A phenylalanine lies midway along a strip of hydrophobic side chains on the helices of an ESAT-6-like protein, with a tyrosine at one end of the strip and a tryptophan at the other. This protein is the target, and the binder is a 65-residue miniprotein with two helices.

Target sequence: MSDVIRLTPAELRDVARQYDTESGNIYDLLTRLDGMSSHLQDVWEGASSQAFAQQYQELRPSFDRMAALLNEVSMQLANSAQVLEDTDRQIASQIRG

Starting binder: MSFEELKKAASKGDFKEFLEELIKLLEILLKFFKENPGEMDPDEKEFAENMEKFLEEATEFMKEN

In silico complex, binder last:
Amino acid sequence: MSDVIRLTPAELRDVARQYDTESGNIYDLLTRLDGMSSHLQDVWEGASSQAFAQQYQELRPSFDRMAALLNEVSMQLANSAQVLEDTDRQIASQIRG
Amino acid sequence: MSFEELKKAASKGDFKEFLEELIKLLEILLKFFKENPGEMDPDEKEFAENMEKFLEEATEFMKEN
């Protein structure tokens, strides 16, 4: 446990920014997928189109929840980085002072 | 969805575009889950595993078509 490589505040912020960007990409993709699914129902007639659209709609809430989880982890990483920096500055100030 | 239904859909460019965007979405989510396995409950883990299998099948389908 104590031998696990630990992330620096800078590394935590890098991952947090990456996850924030990816969360935005997911919401953009979902917006496009929503439109494409609606368009396919208009132009692709038959039972296959209806079954596919229904399947996508059933999955849609799970995609949304997972994008929210990604954003939440991003915020947790950014907060952790800030706490570590604040703690390090406090310790350094006490030693140097 | 059956193999014959997928073949019919594959002749439609709009369906292939939809699959391409869905593949991008799944790749992002699966990467996140690989990096953060403790953030998932059991239902989310099962969903991710099913989506990983779907991604493999969809990717092979797109290569062949």
């Amino acid at each position: 446990m104590s031998d696990v490589i630990r992330l620096t505040p800078a590394e935590l912020r890098d991952v947090a920014r990456q996850y924030d960007t990816e969360s935005g990409n997911i919401y953009d993709l979902l917006t496009r997928l929503d439109g494409m699914s609606s368009h396919l129902q208009d132009v692709w007639e038959g039972a296959s189109s209806q079954a596919f659209a229904q399947q996508y709609q059933e999955l849609r809430p799970s995609f949304d929840r997972m994008a929210a989880l990604l954003n939440e982890v991003s915020m947790q990483l950014a907060n952790s980085a800030q706490v570590l920096e604040d703690t390090d500055r406090q310790i350094a100030s006490q030693i140097r002072g | 969805m059956s193999f014959e239904e997928l073949k019919k859909a594959a002749s439609k460019g709009d369906f292939k575009e939809f699959l391409e965007e869905l593949i991008k979405l799944l790749e992002i989510l699966l990467k996140f889950f690989k990096e953060n396995p403790g953030e998932m409950d059991p239902d989310e883990k099962e969903f991710a595993e099913n989506m990983e299998k779907f991604l493999e099948e969809a990717t092979e389908f797109m290569k062949e078509n």

All structures and outcomes here are computed, and none has been confirmed by experiment. Each round mutates the best binder so far, called the parent, and is judged against it. Mutations are always in the binder, and target residues are marked as such.

Round 1 makes A9G/D14Y/L29H in the first helix. A9 rests on target W44, D14 hydrogen-bonds to target H39, and L29 lies against target I26, F63 and M66. Under these mutations, predicted binding is worse, and the parent stays. No reliable pose emerges, so the cause is open, though glycine can weaken a helix and histidine may suit that oily patch poorly.

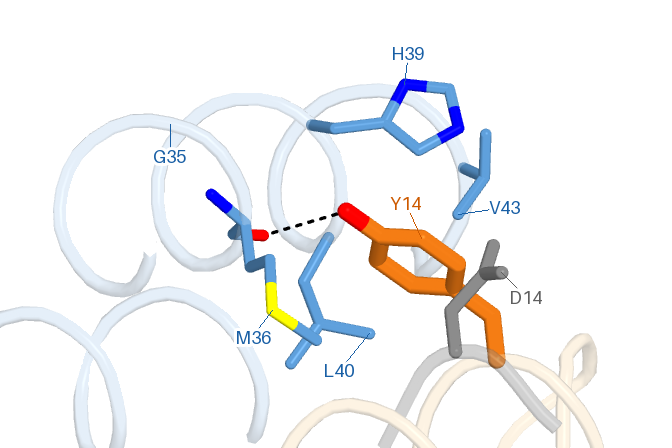
D14Y near target M36, H39 and L40, with the old side chain gray, the new one orange and target residues blue. In every panel, a dashed line is a polar contact in that particular model; the discussion ignores those that don't recur across predictions.

Round 2 tries F3Y/L29V/F61Y. Neither phenylalanine has a steady partner, while L29 touches target I26, F63 and M66. Edited this way, the binder is predicted to bind much more strongly, and it becomes the parent. V29 keeps target F63 and M66, Y61 reaches target S48 and F52, and Y3 stays clear of the interface. Binder F15 also gains target S48 and S49. Fuller coverage around target F52 may explain the gain, but no mutation is isolated.

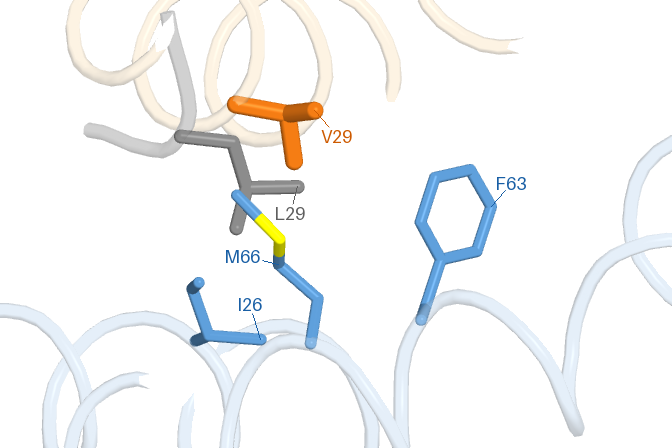
L29V beside target I26, F63 and M66.

Round 3 brings S11N/K12T/F18W. S11 touches target E45, K12 has no stable contact, and F18 sits among target L33, M36, S37, L40, F52, A53 and Y56. With these changes, modelled binding would probably be untouched, so the parent is kept. W18 fills much the same pocket and hydrogen-bonds to the backbone of target L33, as an indole can and a phenyl ring cannot. N11 moves to target V43, and D14 loses target H39. Gains and losses may cancel.

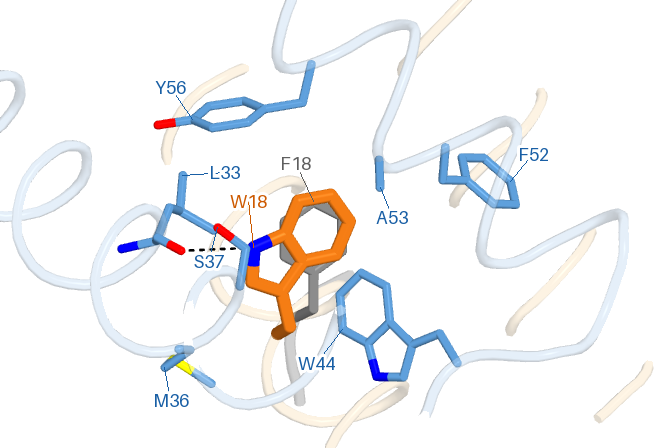
F18W among target L33, M36, W44, F52 and Y56.

Round 4 combines D14Y/E17Q/F18L, replacing the partner of target H39, a glutamate that grazes target M36, and the ring between target L33 and Y56. The expected effect on affinity is strongly detrimental. The variant has no dependable pose and is dropped. Leucine may underfill the aromatic pocket, although D14Y, shared with round 1, is also suspect.

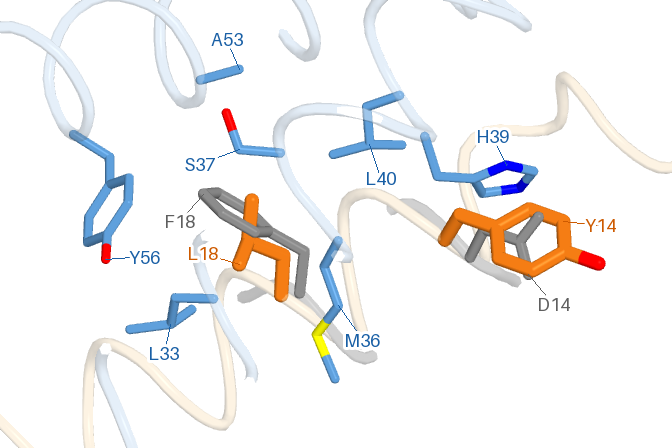
F18L and D14Y near target M36, H39, L40 and Y56, with the variant laid onto the parent's pose.

Round 5 tests E21R/E57D. E21 lies across target L29, L33 and M36 and forms a salt bridge with target R32, while E57 leans on target F52. Next to the parent, this variant is predicted to bind far worse and is set aside. Its placement is uncertain, but a likely reason is that arginine turns attraction to target R32 into repulsion.

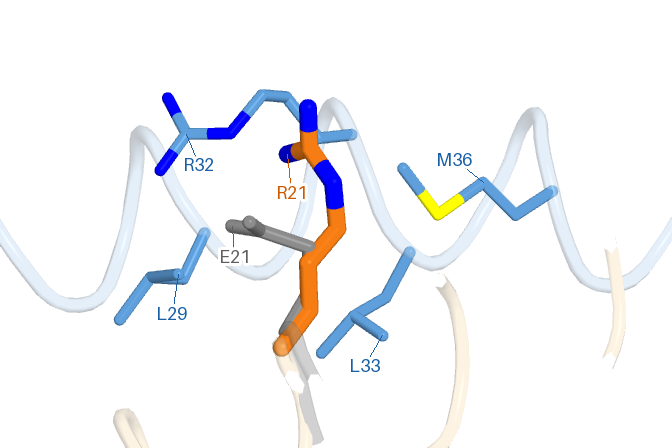
E21R near target L29, R32 and L33, with the variant superimposed on the parent's pose.

Round 6 makes F15E/L26F/A58V. F15 covers target L40, S48, S49 and F52, L26 meets target F63, and A58 just reaches target F52. Under these mutations, computed binding is worse, and the parent stands. F26 keeps target F63 and V58 settles on target F52, but E15 holds only target S49, now with a hydrogen bond. That bond probably cannot repay the lost hydrophobic cover.

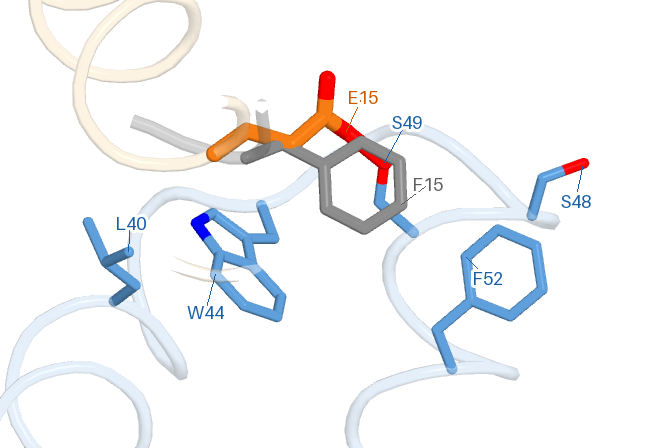
F15E beside target L40, S48, S49 and F52.

Round 7 tries D14E/V29T/F32G. D14 bonds to target H39, V29 touches target F63 and M66, and F32 spans target Y19, M66 and L70. So edited, the binder is expected to bind much less strongly and is discarded. E14 and T29 keep their predecessors' partners, but G32 only brushes target M66, and binder N36 loses its hydrogen bond to target Y19. The missing ring is the likeliest cause.

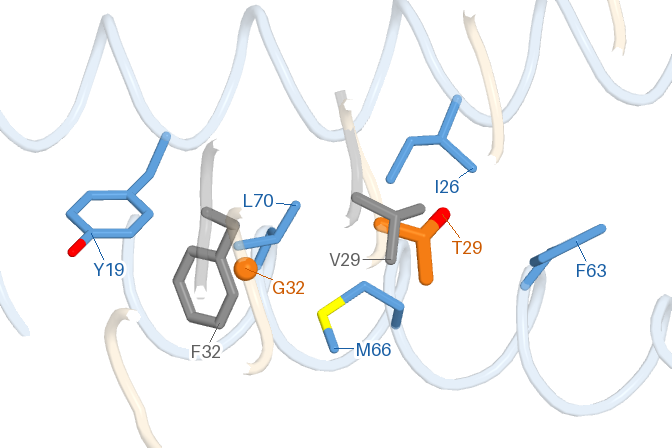
V29T and F32G facing target Y19, F63, M66 and L70.

Round 8 pairs F18W/L22F. F18 occupies the pocket lined by target L33, M36, F52 and Y56, whose edge L22 only skims. With both mutations, predicted binding is improved, and this is the new parent. W18 again bonds to the backbone of target L33, F22 presses on target L33 and F63, and binder K7 gains a salt bridge to target E45. Since F18W brought no net gain in round 3, F22 filling spare room is an appealing explanation, though the rings may work together.

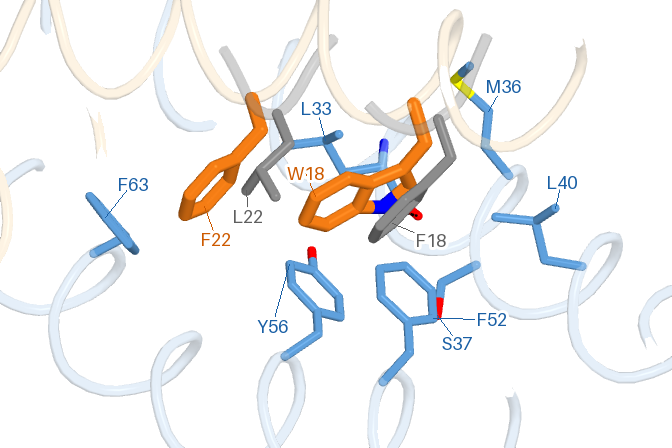
F18W and L22F among target L33, M36, F52, Y56 and F63.

Round 9 introduces F32G/N36L/N50K. F32 contacts target Y19, L69, L70 and V73, N36 in the loop hydrogen-bonds to target Y19, and N50 has no regular partner. The predicted effect on affinity is severely detrimental, leaving the parent in place. G32 and K50 hold nothing steadily. L36 reaches target M66, L69 and L70, but apparently cannot replace both the ring and the hydrogen bond.

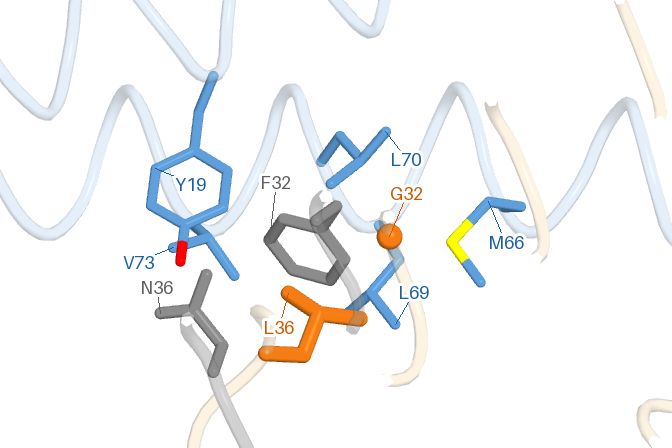
N36L and F32G near target Y19, M66, L69 and L70.

Round 10 makes L25M/F32Y. L25 nestles against target I26, L29 and F63, and F32 sits between target Y19 and L70. Relative to the parent, the variant binds far worse in the model and is not kept. M25 adds target L30 and L33, and Y32 keeps most of the ring's partners, but the pose shifts and links to target H39, W44 and E45 disappear. Perhaps the longer side chain or the added hydroxyl pushes the binder out of register.

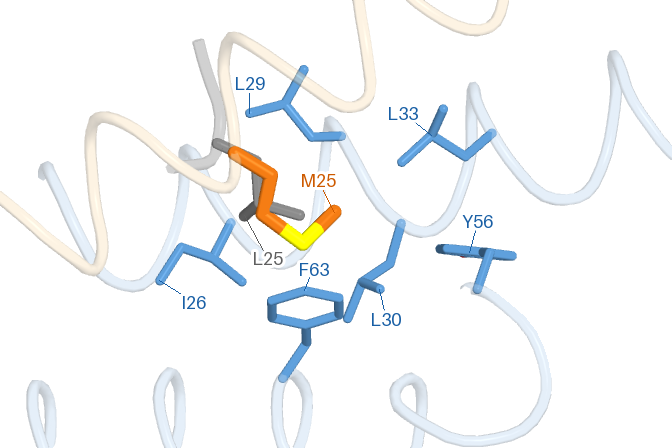
L25M against target I26, L29, L30, L33 and F63.

Round 11 tests F22W/K24Y/M51F. F22 touches target L33 and F63, K24 lies on target L29, and M51 meets target F63. Under these mutations, predicted binding is much worse, so the parent remains. There is no trustworthy pose to inspect, but larger rings at 22 and 51 could crowd each other around target F63.

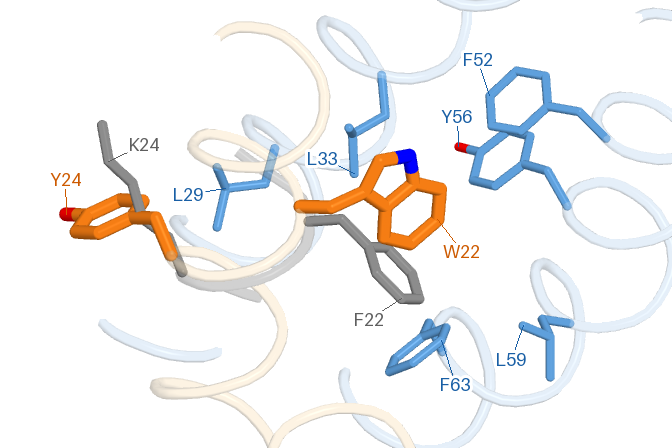
F22W and K24Y near target L29, L33 and F63, with the variant overlaid on the parent's pose.

Round 12 tries L25V/F33I/E44D. L25 contacts target I26, L29 and F63, F33 rests on target M66, and E44 grazes target M66 and L69. Edited like this, the binder is expected to bind about as strongly, and the parent is retained. V25 loses target I26, I33 keeps target M66, and D44 forms a salt bridge with target R65. These positions seem to tolerate smaller side chains, unless the salt bridge masks a cost.

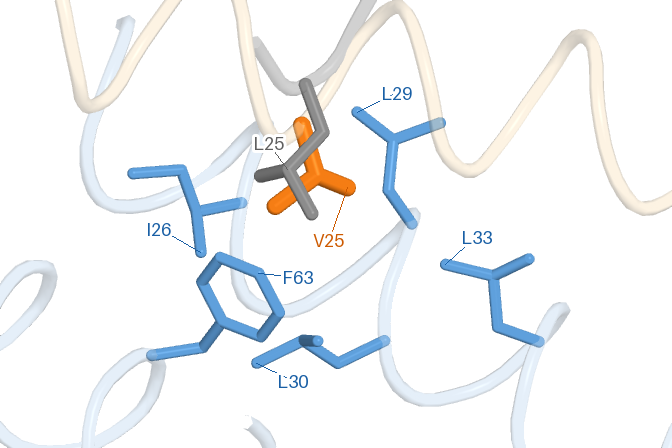
L25V beside target I26, L29 and F63.

Round 13 combines F33S/N50K/F54V. F33 touches target M66, N50 has no lasting contact, and F54 hardly reaches target Q55. With these changes, modelled binding is improved, and the variant becomes the parent. S33 leaves the interface, while V54 fits against target F52 and Q55. K50 hydrogen-bonds to target Q55, pairs with target E58 and lies along target L59. Closer engagement of the second helix probably helps, but K50 made no such contacts in round 9, so it may depend on its new neighbors.

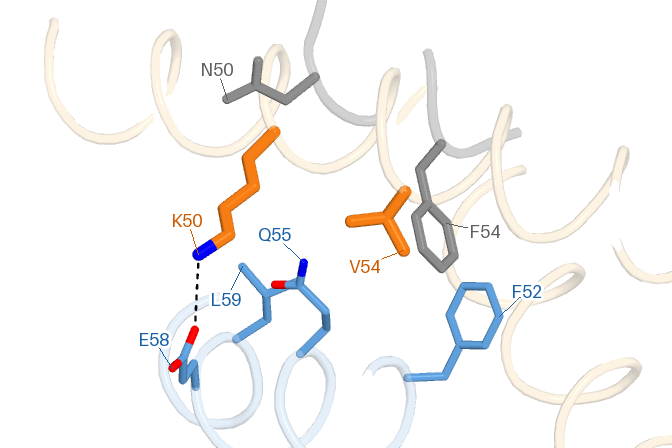
N50K and F54V facing target F52, Q55, E58 and L59.

Round 14 makes S11K/D43E. S11 brushes target V43 and E45, and D43 has no steady partner. No effect on affinity is expected, and the parent stays. K11 meets target V43 and forms a salt bridge with target E45, while E43 remains free. A charge pair at the rim often earns little, because water competes for both partners.

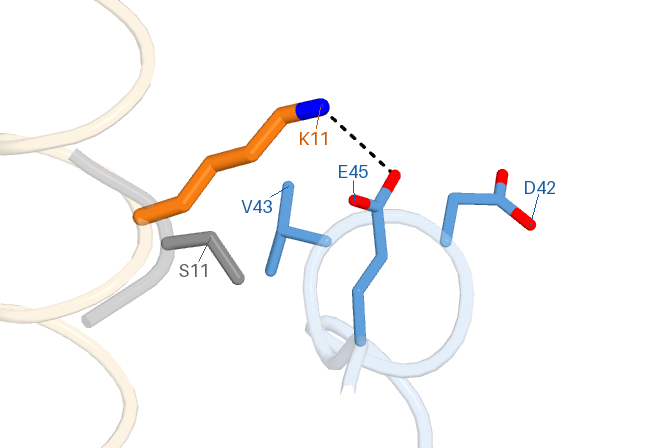
S11K near target D42, V43 and E45.

Round 15 brings D14G/F32L/E57D. D14 now has no stable contact, F32 spans target Y19, M66, L69, L70 and V73, and E57 touches target F52. Beside the parent, this variant is predicted to bind worse and is dropped. G14 contributes little contact and D57 keeps target F52. L32 reaches only target E22 and L70, and binder E35 and N36 lose their bonds to target Y19. Leucine seems too small to hold this end together.

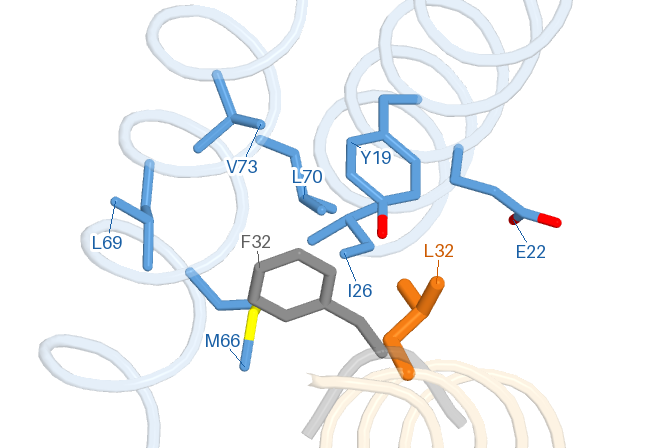
F32L among target Y19, E22, M66, L70 and V73.

Round 16 tests L25I/V29S/F47I. L25 touches target I26, L29, L33 and F63, V29 touches target I26, F63 and M66, and F47 rests on target S62. Under these mutations, predicted binding is essentially unaffected, so the parent continues. I25 adds target L30, S29 keeps only target F63, and I47 makes glancing contacts. Tolerance of serine suggests that position 29 needs compactness more than hydrophobicity, which also points away from T29 as the trouble in round 7.

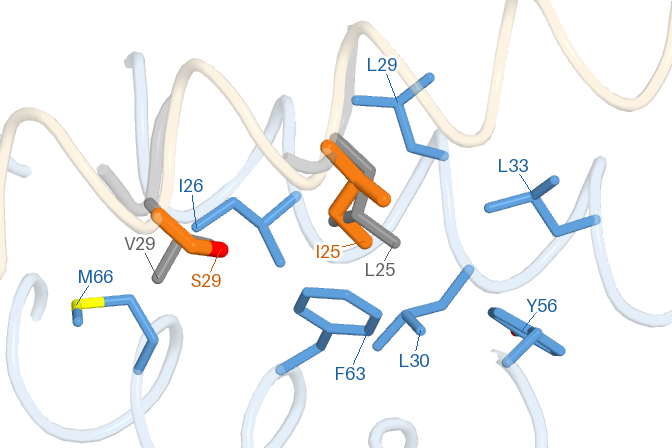
L25I and V29S against target I26, L30, F63 and M66.

Round 17 tries S11K/F47Y/Y61E. S11 skims target V43 and E45, F47 lies on target S62, and Y61 covers target S48 and F52. So changed, the binder is predicted to bind far less strongly and is set aside. K11 and E61 have no steady contacts. Y47 moves to target Q55 and L59, and K50 loses its polar links. Since S11K was tolerated earlier, the lost ring at 61 or the rearrangement around 47 is the likelier cause.

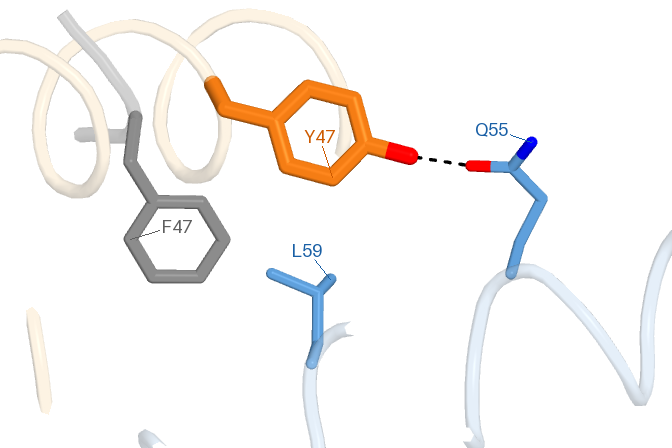
F47Y near target Q55 and L59, with the parent laid onto the variant's pose.

Round 18 makes K24V/F47Q/A58M, at residues touching target L29, S62 and F52 respectively. With these mutations, computed binding would probably be unchanged, and the parent is kept. Each new residue retains its partner, and Q47 adds a hydrogen bond to target S62. K50 loses target Q55, E58 and L59 without a net penalty, so its contacts appear replaceable.

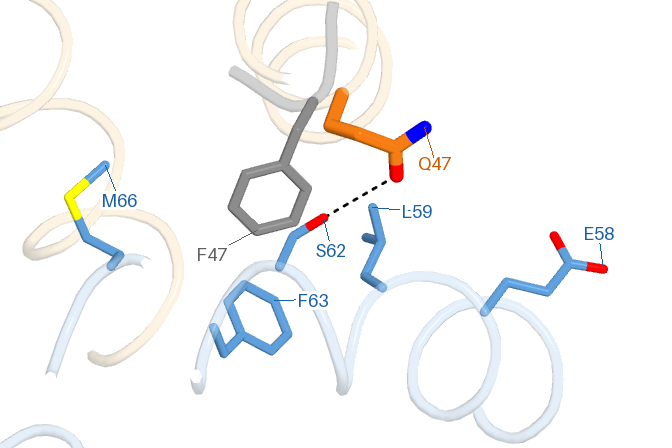
F47Q beside target L59, S62 and F63.

The best design is the parent from round 13, carrying F3Y/F18W/L22F/L29V/F33S/N50K/F54V/F61Y. It has a confidently modelled interface and is predicted to bind far better than the starting binder.

Final binder: MSYEELKKAASKGDFKEWLEEFIKLLEIVLKFSKENPGEMDPDEKEFAEKMEKVLEEATEYMKEN

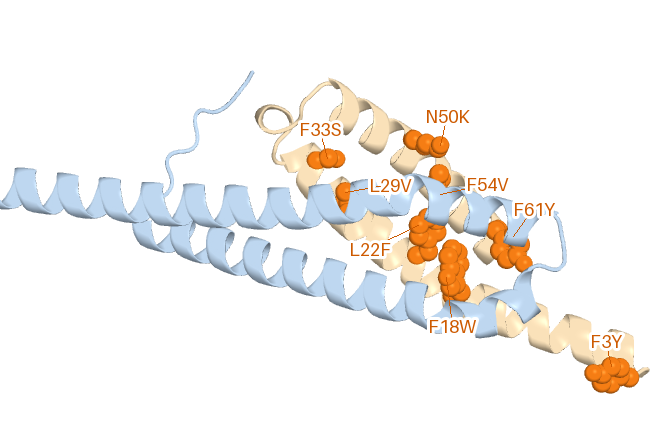
The whole final complex, with the target pale blue, the binder pale orange and side chains that differ from the start as orange spheres.

For this target, the predictions favor well-fitted aromatic side chains along the hydrophobic strip, though mutations came in groups and individual roles remain inferences. In the binder's first helix, that means F15 on target F52, phenylalanine or tryptophan at 18 between target L33 and Y56, and F22 against target F63. F32 belongs beside target Y19 and L70, with E35 and N36 hydrogen-bonding to that tyrosine. Between these rings, the models favor a branched aliphatic residue at 25, a compact one at 29, and glutamate at 21 opposite target R32. In the second helix, they favor V54 and Y61 around target F52, with K50 a useful but replaceable partner for target E58.

The predictions argue against glycine, leucine or tyrosine at 32, acids in place of the rings at 15 and 61, a positive charge at 21, and further bulk at 22 and 51 together. An extra salt bridge at the rim is expected to add little.